Reshaping a nanobody against a tick salivary gland peptide

The surface this nanobody covers is a helical face of a secreted salivary gland peptide from hard ticks (Ixodidae). Leucines, an isoleucine and a tyrosine lie among several glutamates there, so the site offers both greasy patches and negative charge. All structures and outcomes here come from computation, not from an assay.

The target sequence, possibly one domain of the full protein: MVDNSSDVFSLLKKICTLQEERAYTYRLFEEGHKIYLSTGPNYDFPTFRELVCEVTQEFKRISAGMVDIERRLRSDCNAAHLADYVRALLDEEKVKLELTARLQLAKQDLLDNPDEHKNQADVVTMKKR

The starting nanobody: QVQLVESGGGLVQAGGSLRLSCGASGTISRLISMGWYRQASGKQRELVASITFGGTIYYADSVKGRFTISRDNAKNTVYLQMNSLKPEDTAVYYCKALILSDGKLGIYWGQGTQVTVSS

Modelled complex:
């Protein structure tokens, strides 16, 4: 067995752990958003903002861990192909987070403005703001 | 209903140690984050240390290297180990938690525990 293989195995296990934590973090984020929407029409935004802050810190920690693993695979383990896969995962995670945030905003907009679609021309100027 | 209860405060000589505990009681689905704040007489409440559900820890610069925050998820309890205490650490220490419970998301504060460090 090669020491390089043992180091890579350890890093792959850390990737799995970080991805499990990411999945849990998304589930929490979505559950909290669902609860927030249920507080309408007097939305409890301050409490939801606290959740967003905590979730954001966790996503940042997870991403930083993945970046460190990418660096170690590339520099310390001479495993550039595996490091490239980690970078691809990081890029996918960024896109997913952005889409998640956009969906949340769209869901709230739909709940708050159910009649908006009846007067699209009149509303377009207000939405550009 | 969720309640936060602090304990472990008291009077201690400079250079001494105290360990604060904050337990969350009631029906709790998830303890999302917990932290310690302090408020000295005549001053604004300040964040001392916090820990997230994923174990991300923050310390104020004034306490780094001296204080250690930890949590026991099974007991829904957070601890603050305070070492090398200084008179400047004298304050009321408050526990804060963000909790998801029974389909509700809420911010909770304890009643506070006094820490007094004599010179």
């Amino acid at each position: 067995m090669v020491d390089n293989s043992s180091d890579v195995f350890s890093l792959l296990k850390k990737i799995c752990t970080l991805q499990e934590e990411r999945a849990y973090t998304y589930r929490l984020f979505e559950e909290g958003h669902k609860i927030y929407l249920s507080t309408g029409p007097n939305y409890d935004f301050p409490t939801f903002r606290e959740l967003v802050c905590e979730v954001t810190q966790e996503f940042k920690r997870i991403s930083a861990g993945m970046v460190d693993i990418e660096r170690r695979l590339r520099s310390d383990c001479n495993a550039a192909h595996l490091a490239d896969y980690v970078r691809a995962l990081l890029d996918e995670e960024k896109v997913k987070l952005e889409l998640t945030a956009r969906l949340q905003l769209a869901k709230q907009d739909l709940l708050d403005n159910p009649d908006e679609h009846k007067n699209q021309a009149d509303v377009v100027t207000m939405k550009k703001r | 209903q969720v309640q936060l209860v602090e304990s472990g405060g008291g009077l201690v000589q400079a250079g001494g140690s105290l360990r604060l505990s904050c337990g969350a009681s009631g029906t709790i689905s998830r303890l999302i984050s917990m932290g310690w704040y302090r408020q000295a007489s005549g001053k604004q409440r300040e964040l001392v240390a916090s820990i997230t559900f994923g174990g991300t820890i923050y310390y104020a610069d004034s306490v780094k290297g001296r204080f250690t925050i930890s949590r026991d998820n099974a007991k829904n309890t957070v601890y603050l180990q305070m070492n090398s205490l200084k008179p400047e650490d004298t304050a009321v220490y408050y526990c804060k938690a963000l909790i998801l419970s029974d389909g509700k998301l809420g911010i909770y504060w304890g009643q506070g525990t006094q820490v007094t460090v004599s010179s």

Numbering runs sequentially along each chain rather than following an antibody scheme. Every swap is in the binder, and each round is built on and compared with the running best.

Round 1 tries R30Q and L100K. In CDR1, Arg30 forms a salt bridge with the target's Glu31, while Leu100 in CDR3 rests against that glutamate and Ile35. Carrying both swaps, the binder is predicted to be greatly impaired in binding. No reliable pose emerges, so the new contacts are unknown. Losing a charge pair and putting a charge beside isoleucine could each hurt. The start remains the running best.

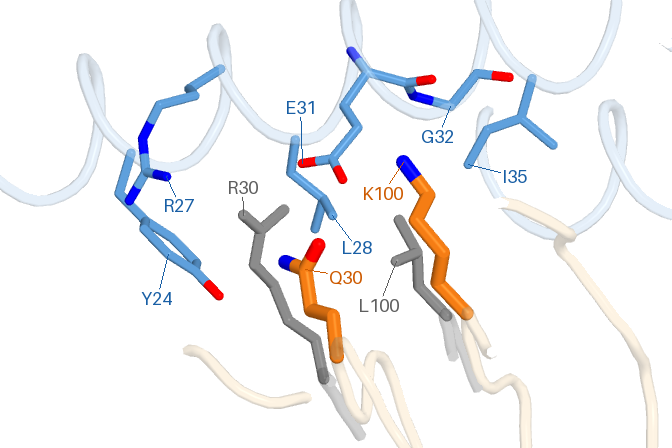
R30Q and L100K, laid onto the earlier pose near target Glu31 and Ile35, with old side chains gray, new ones orange and target residues blue. Here and below, any dashes link polar atoms that lie close in one sampled model; the text counts only contacts that most of the models share.

Round 2 makes F53Y and T56I in CDR2. Phe53 lies against the target's Tyr24, Thr25, Leu28 and Glu58, and Thr56 hydrogen-bonds to Glu58 and Arg61. The pair is likely a setback, and is dropped. Tyr53 keeps the ring contacts and adds a hydrogen bond to Thr25, while Ile56 only leans on Gln57, Glu58 and Arg61. Losing the threonine hydroxyl is a plausible cause, though it is not tested alone.

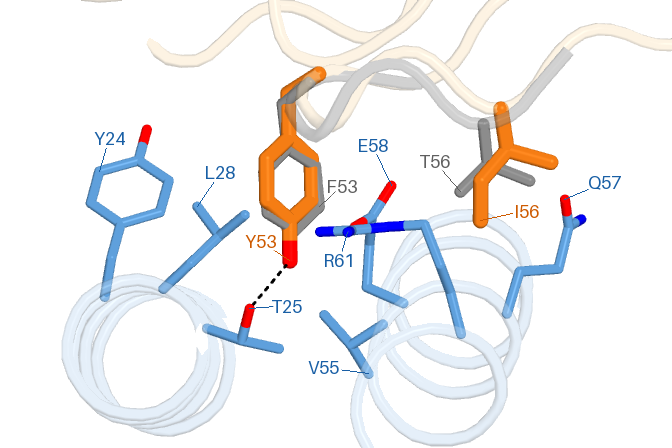
F53Y and T56I with target Tyr24, Thr25, Glu58 and Arg61.

Round 3 brings G103Q and L105Y to CDR3. Gly103 grazes the target's Ile35, and Leu105 sits on Thr47 and Leu51. With these present, the binder's hold is predicted to loosen sharply, so neither stays. The variant cannot be placed with confidence. Tyrosine may be too bulky for the leucine's spot, or the loop may need glycine's flexibility.

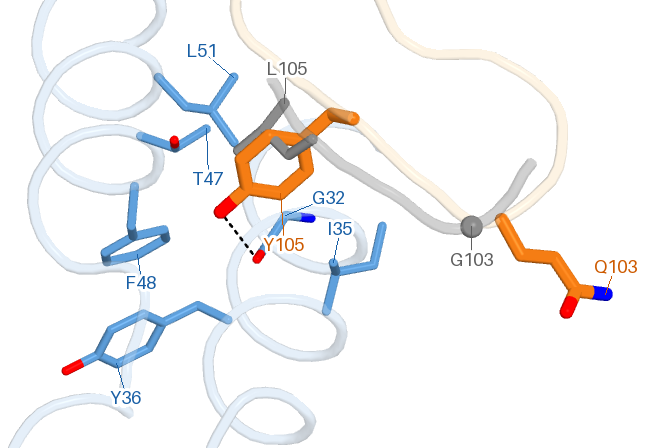
G103Q and L105Y with target Ile35, Thr47 and Leu51.

Round 4 combines T52S and F53K. Thr52 both touches and hydrogen-bonds to the target's Glu58, next to the Phe53 ring on Tyr24, Thr25 and Leu28. These swaps are expected to weaken the complex, and are discarded. Ser52 only brushes Glu54 and Glu58, Lys53 retains just Tyr24, and the binder's Thr56 loses its bond to Glu58. CDR2 seems to lose its seating, whatever appeal a lysine has near acidic residues.

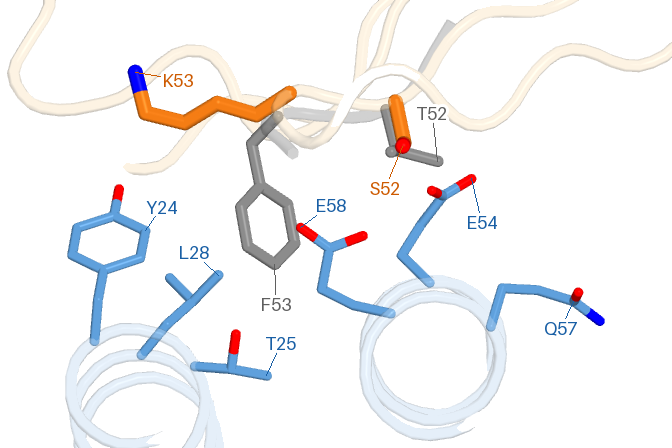
T52S and F53K with target Tyr24, Leu28, Glu54 and Glu58.

Round 5 tests L98I and I107V in CDR3. Leu98 contacts the target's Glu50 and Leu51, and Ile107 contacts Thr47 and Glu50. Carrying both, the binder is predicted to bind better, and it becomes the running best. Ile98 now lies against Glu50 and Glu54, and Val107 against Glu50 alone. The contacts do not obviously explain the gain, though these compact, beta-branched side chains may fit the helix more comfortably.

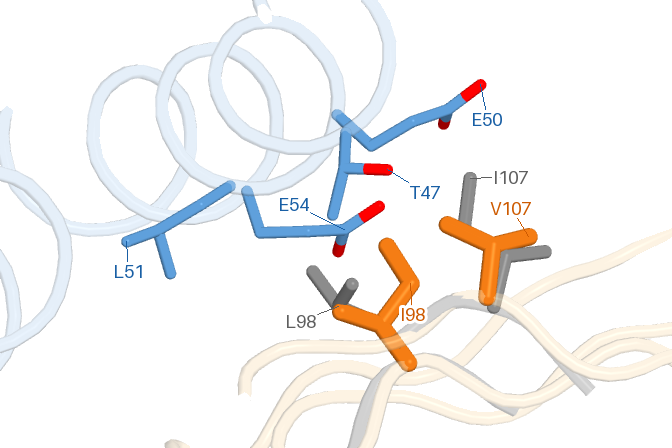
L98I and I107V with target Thr47, Glu50, Leu51 and Glu54.

Round 6 is the single swap L100I, where the leucine rests on the target's Glu31 and Ile35. L100I is likely an improvement, and is carried forward. Ile100 touches the same residues. Since only the branching changes, a subtle difference in fit or loop shape is the probable reason.

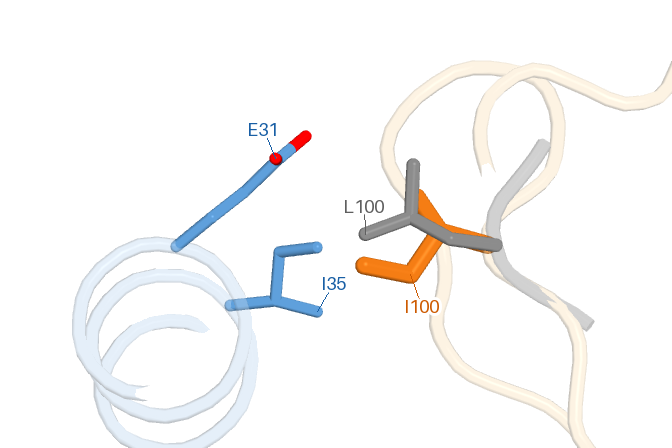
L100I with target Glu31 and Ile35.

Round 7 pairs G54L with Y58T in CDR2. Gly54 hardly reaches the target's Glu58 and Arg61, and the binder's Tyr58 has no steady contact. With both present, the hold is predicted to tighten, and they join the running best. Leu54 packs against target Glu21 and Glu58, and Thr58 hydrogen-bonds to Gln57. The binder's Phe53 also extends to target Glu54 and Val55, although Ser33 gives up a hydrogen bond to Glu54. Broader coverage probably helps, but the credit cannot be divided between the swaps.

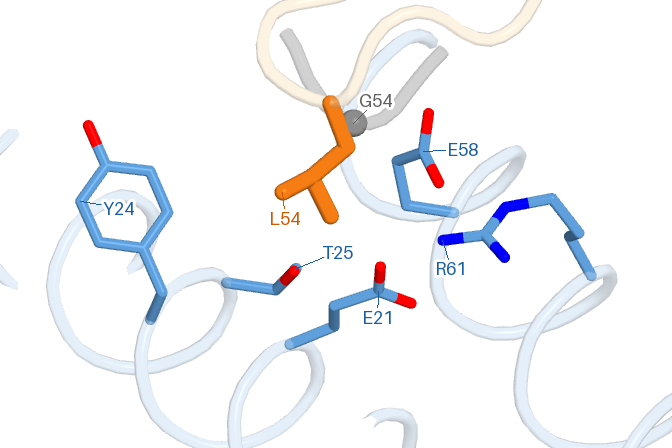
G54L with target Glu21, Glu58 and Arg61.

Round 8 makes F53H alone. Phe53 now spans the target's Tyr24, Thr25, Leu28, Glu54, Val55 and Glu58. The swap is expected to weaken the complex, so phenylalanine stays. His53 reaches only Tyr24, and new contacts to that tyrosine from the binder's Arg30 and Leu54 do not compensate. A smaller, more polar ring apparently cannot fill this largely hydrophobic patch between the helices.

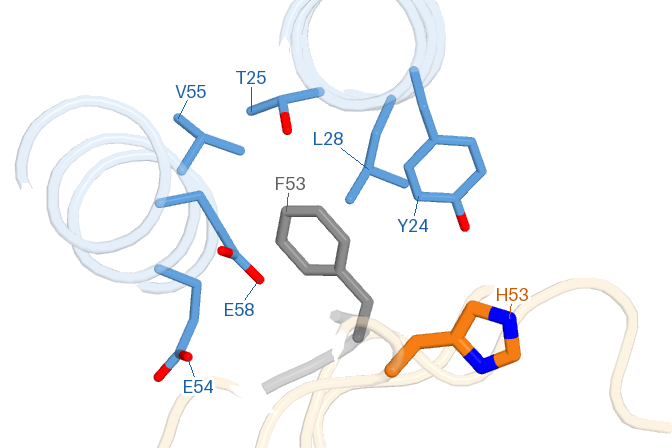
F53H with target Tyr24, Thr25, Leu28 and Val55.

Round 9 tries I100R and G106F. Ile100 lies on the target's Glu31 and Ile35, and Gly106 skims Thr47. Carrying these, the binder is predicted to be impaired in binding, and both are dropped. Arg100 keeps the old contacts and forms a salt bridge with Glu31, but the binder's Arg30 loses its own bridge there, along with its contact to Leu28. The arginines may be competing for one carboxylate. Phe106 adds bulk while still only skimming Thr47.

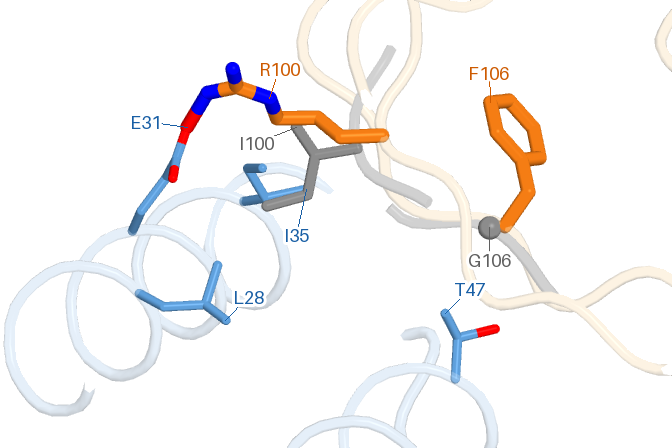
I100R and G106F with target Leu28, Glu31, Ile35 and Thr47.

Round 10 revisits T52S, this time with the reversion V107I. Thr52 touches and hydrogen-bonds to the target's Glu58, and Val107 touches Glu50. The pair is likely a wash, and the running best stands. Ser52 keeps the hydrogen bond, Ile107 regains Thr47, and the binder's Ser33 bonds to Glu54 again. Unless the effects cancel, both positions tolerate a small change, which suggests that lysine was the larger problem in round 4.

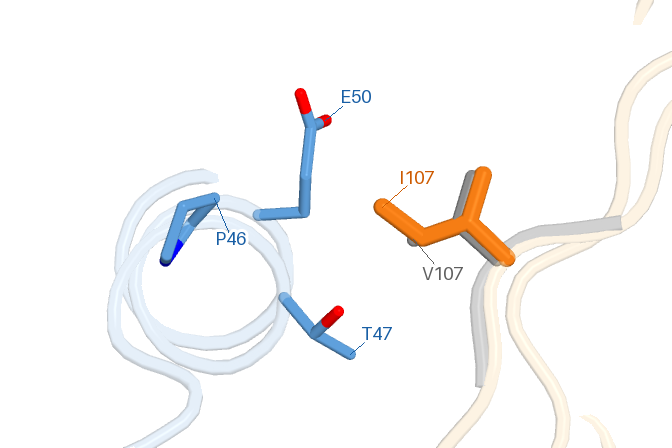
V107I with target Thr47 and Glu50.

Round 11 puts I98W into CDR3, where Ile98 sits against the target's Glu50 and Glu54. With the tryptophan present, the hold is predicted to loosen greatly, so it is rejected. Trp98 touches Thr47, Glu50 and Leu51, but the binder's Ile32, Ser33 and Phe53 all lose their packing on Glu54. The big ring probably props the neighboring loops away from the helix.

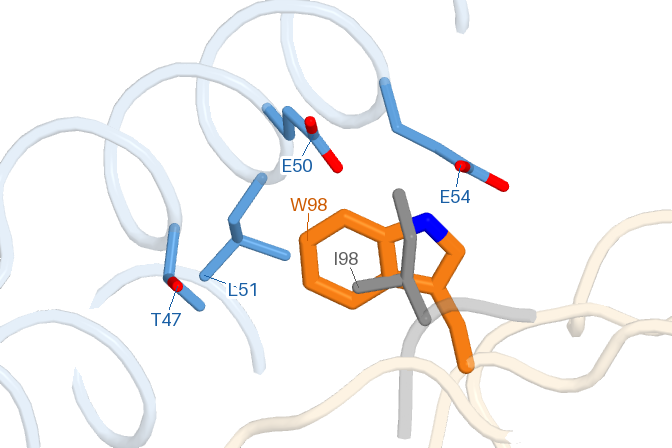
I98W with target Thr47, Glu50, Leu51 and Glu54.

Round 12 combines R30M and I98T. Arg30 lies on the target's Leu28 and pairs with Glu31, while Ile98 covers Glu50 and Glu54. The swaps are expected to weaken the complex, and are not kept. Met30 touches Tyr24 and Leu28 but cannot form a salt bridge. Thr98 scarcely reaches Glu50, and the binder's Phe53 slips off Val55. Either the missing charge or the thinner packing could be responsible.

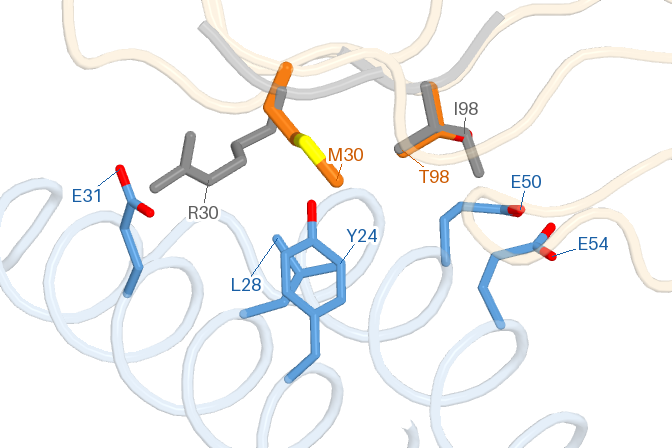
R30M and I98T with target Leu28, Glu31, Glu50 and Glu54.

Round 13 tests T52F and L54R. Thr52 hydrogen-bonds to the target's Glu58, and Leu54 rests on Glu21 and Glu58. Carrying both, the binder is predicted to bind less well, leaving the running best in place. Phe52 lies against Glu54 and Glu58 without the hydrogen bond, and Arg54 touches Tyr24 instead of pairing with a glutamate. The binder's Ile32 and Ser33 come off Glu54 and Phe53 comes off Thr25, which suggests that the extra bulk displaces the loops.

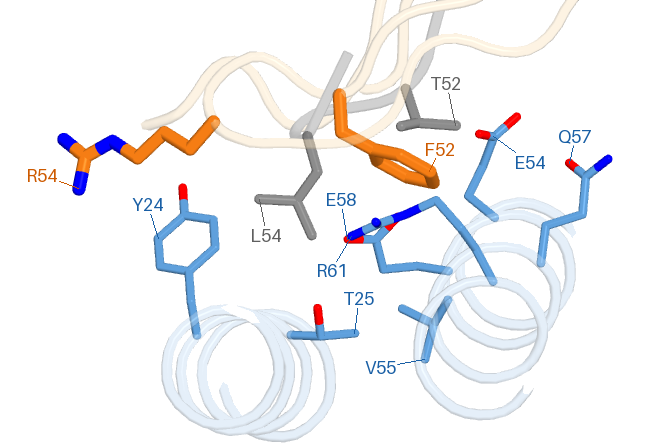
T52F and L54R with target Tyr24, Glu54 and Glu58.

Round 14 makes F53M and I98A. Phe53 covers the target patch around Tyr24, Leu28 and Val55, and Ile98 meets Glu50 and Glu54. Together they are likely a major setback, and both are discarded. No dependable pose is found. Giving up a flat ring and most of an aliphatic side chain at once may remove too much central packing.

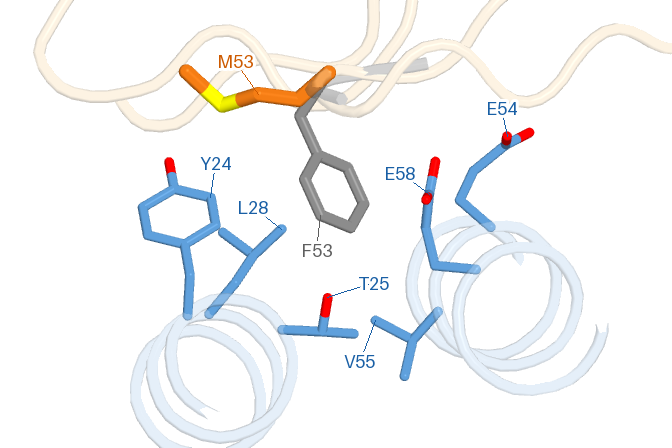
F53M with target Tyr24, Thr25, Leu28 and Val55.

Round 15 pairs S33L with F53W. Ser33 in CDR1 touches the target's Glu54, which Phe53 also reaches from its patch between the helices. With these present, the hold is predicted to stay about the same, and the running best is retained. Leu33 still meets Glu54, while Trp53 keeps the phenylalanine's contacts and hydrogen-bonds to Thr25. However, the binder's Ile32 and Ile98 leave Glu54, and Thr58 loses its bond to Gln57. A larger aromatic seems to fit, with gains and losses perhaps offsetting each other.

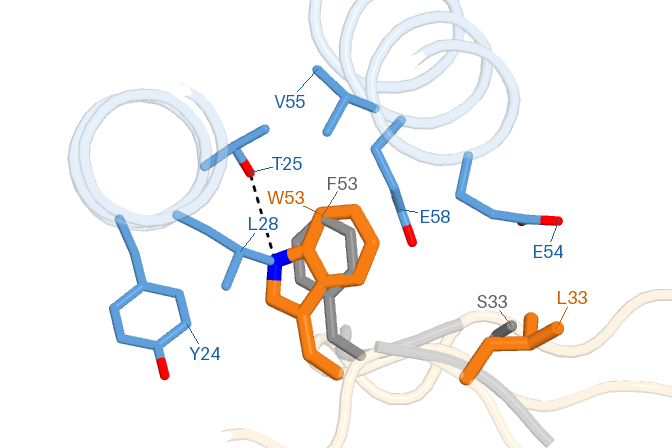
S33L and F53W with target Thr25, Leu28, Glu54 and Val55.

Round 16 tries T56K and V107H. Thr56 hydrogen-bonds to the target's Glu58 and Arg61, and Val107 rests on Glu50. The swaps are expected to weaken the complex severely, and are dropped. The pose is too uncertain to read contacts from. Lysine would replace a well-placed hydroxyl with a positive charge near Arg61, though the histidine may also fit poorly.

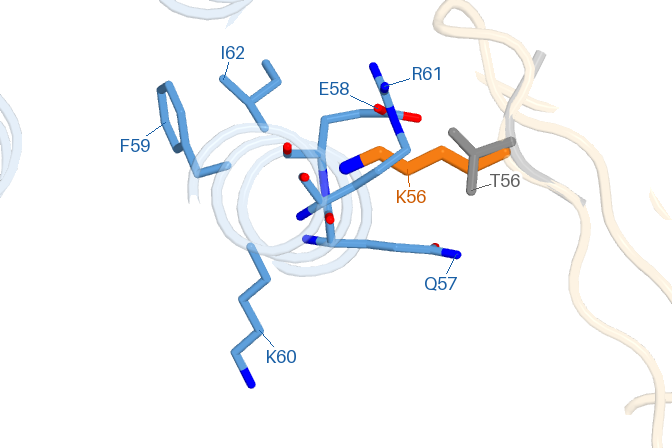
T56K, laid onto the earlier pose near target Gln57, Glu58 and Arg61.

The best design overall is the one from round 7, carrying G54L, Y58T, L98I, L100I and I107V. It has a confidently modelled interface and is predicted to bind far better than the start.

Its sequence: QVQLVESGGGLVQAGGSLRLSCGASGTISRLISMGWYRQASGKQRELVASITFLGTITYADSVKGRFTISRDNAKNTVYLQMNSLKPEDTAVYYCKAIIISDGKLGVYWGQGTQVTVSS

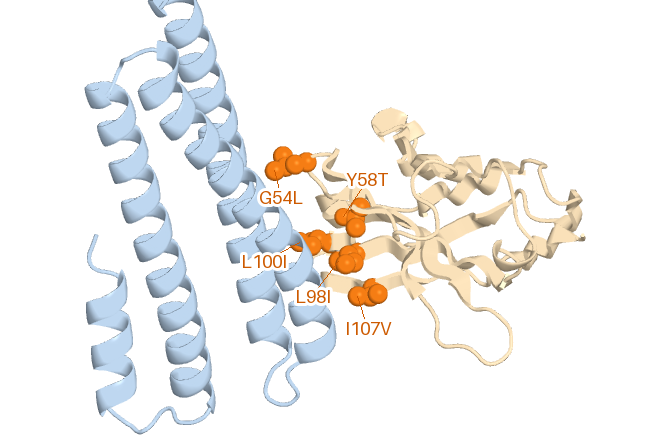
The final complex, with the target pale blue, the binder pale orange and the side chains that differ from the start as orange spheres.

For this target, the predictions favor a large aromatic at binder position 53, covering the patch around target Tyr24, Leu28 and Val55. Around it they favor small hydroxyl side chains at 52 and 56 for target Glu58 and Arg61, plus the combination of Leu54 against Glu21 and Thr58 bonded to Gln57. In CDR3 they favor medium-sized aliphatic residues: isoleucine at 98 and 100, leucine at 105, and valine or isoleucine at 107. The best design also keeps Ile32 on target Leu28 and Leu51, along with the salt bridges from Arg30 to Glu31 and from Lys96 to Glu50, although Ile32 and Lys96 are never varied.

The predictions argue against tryptophan at 98 and histidine at 53. With less certainty, because the swaps come in pairs, they also argue against shrinking 98 or removing the arginine at 30 or the hydroxyls at 52 and 56. Despite all the target's glutamates, every variant that adds a lysine or arginine is predicted to bind worse, so close fit looks more useful here than extra positive charge.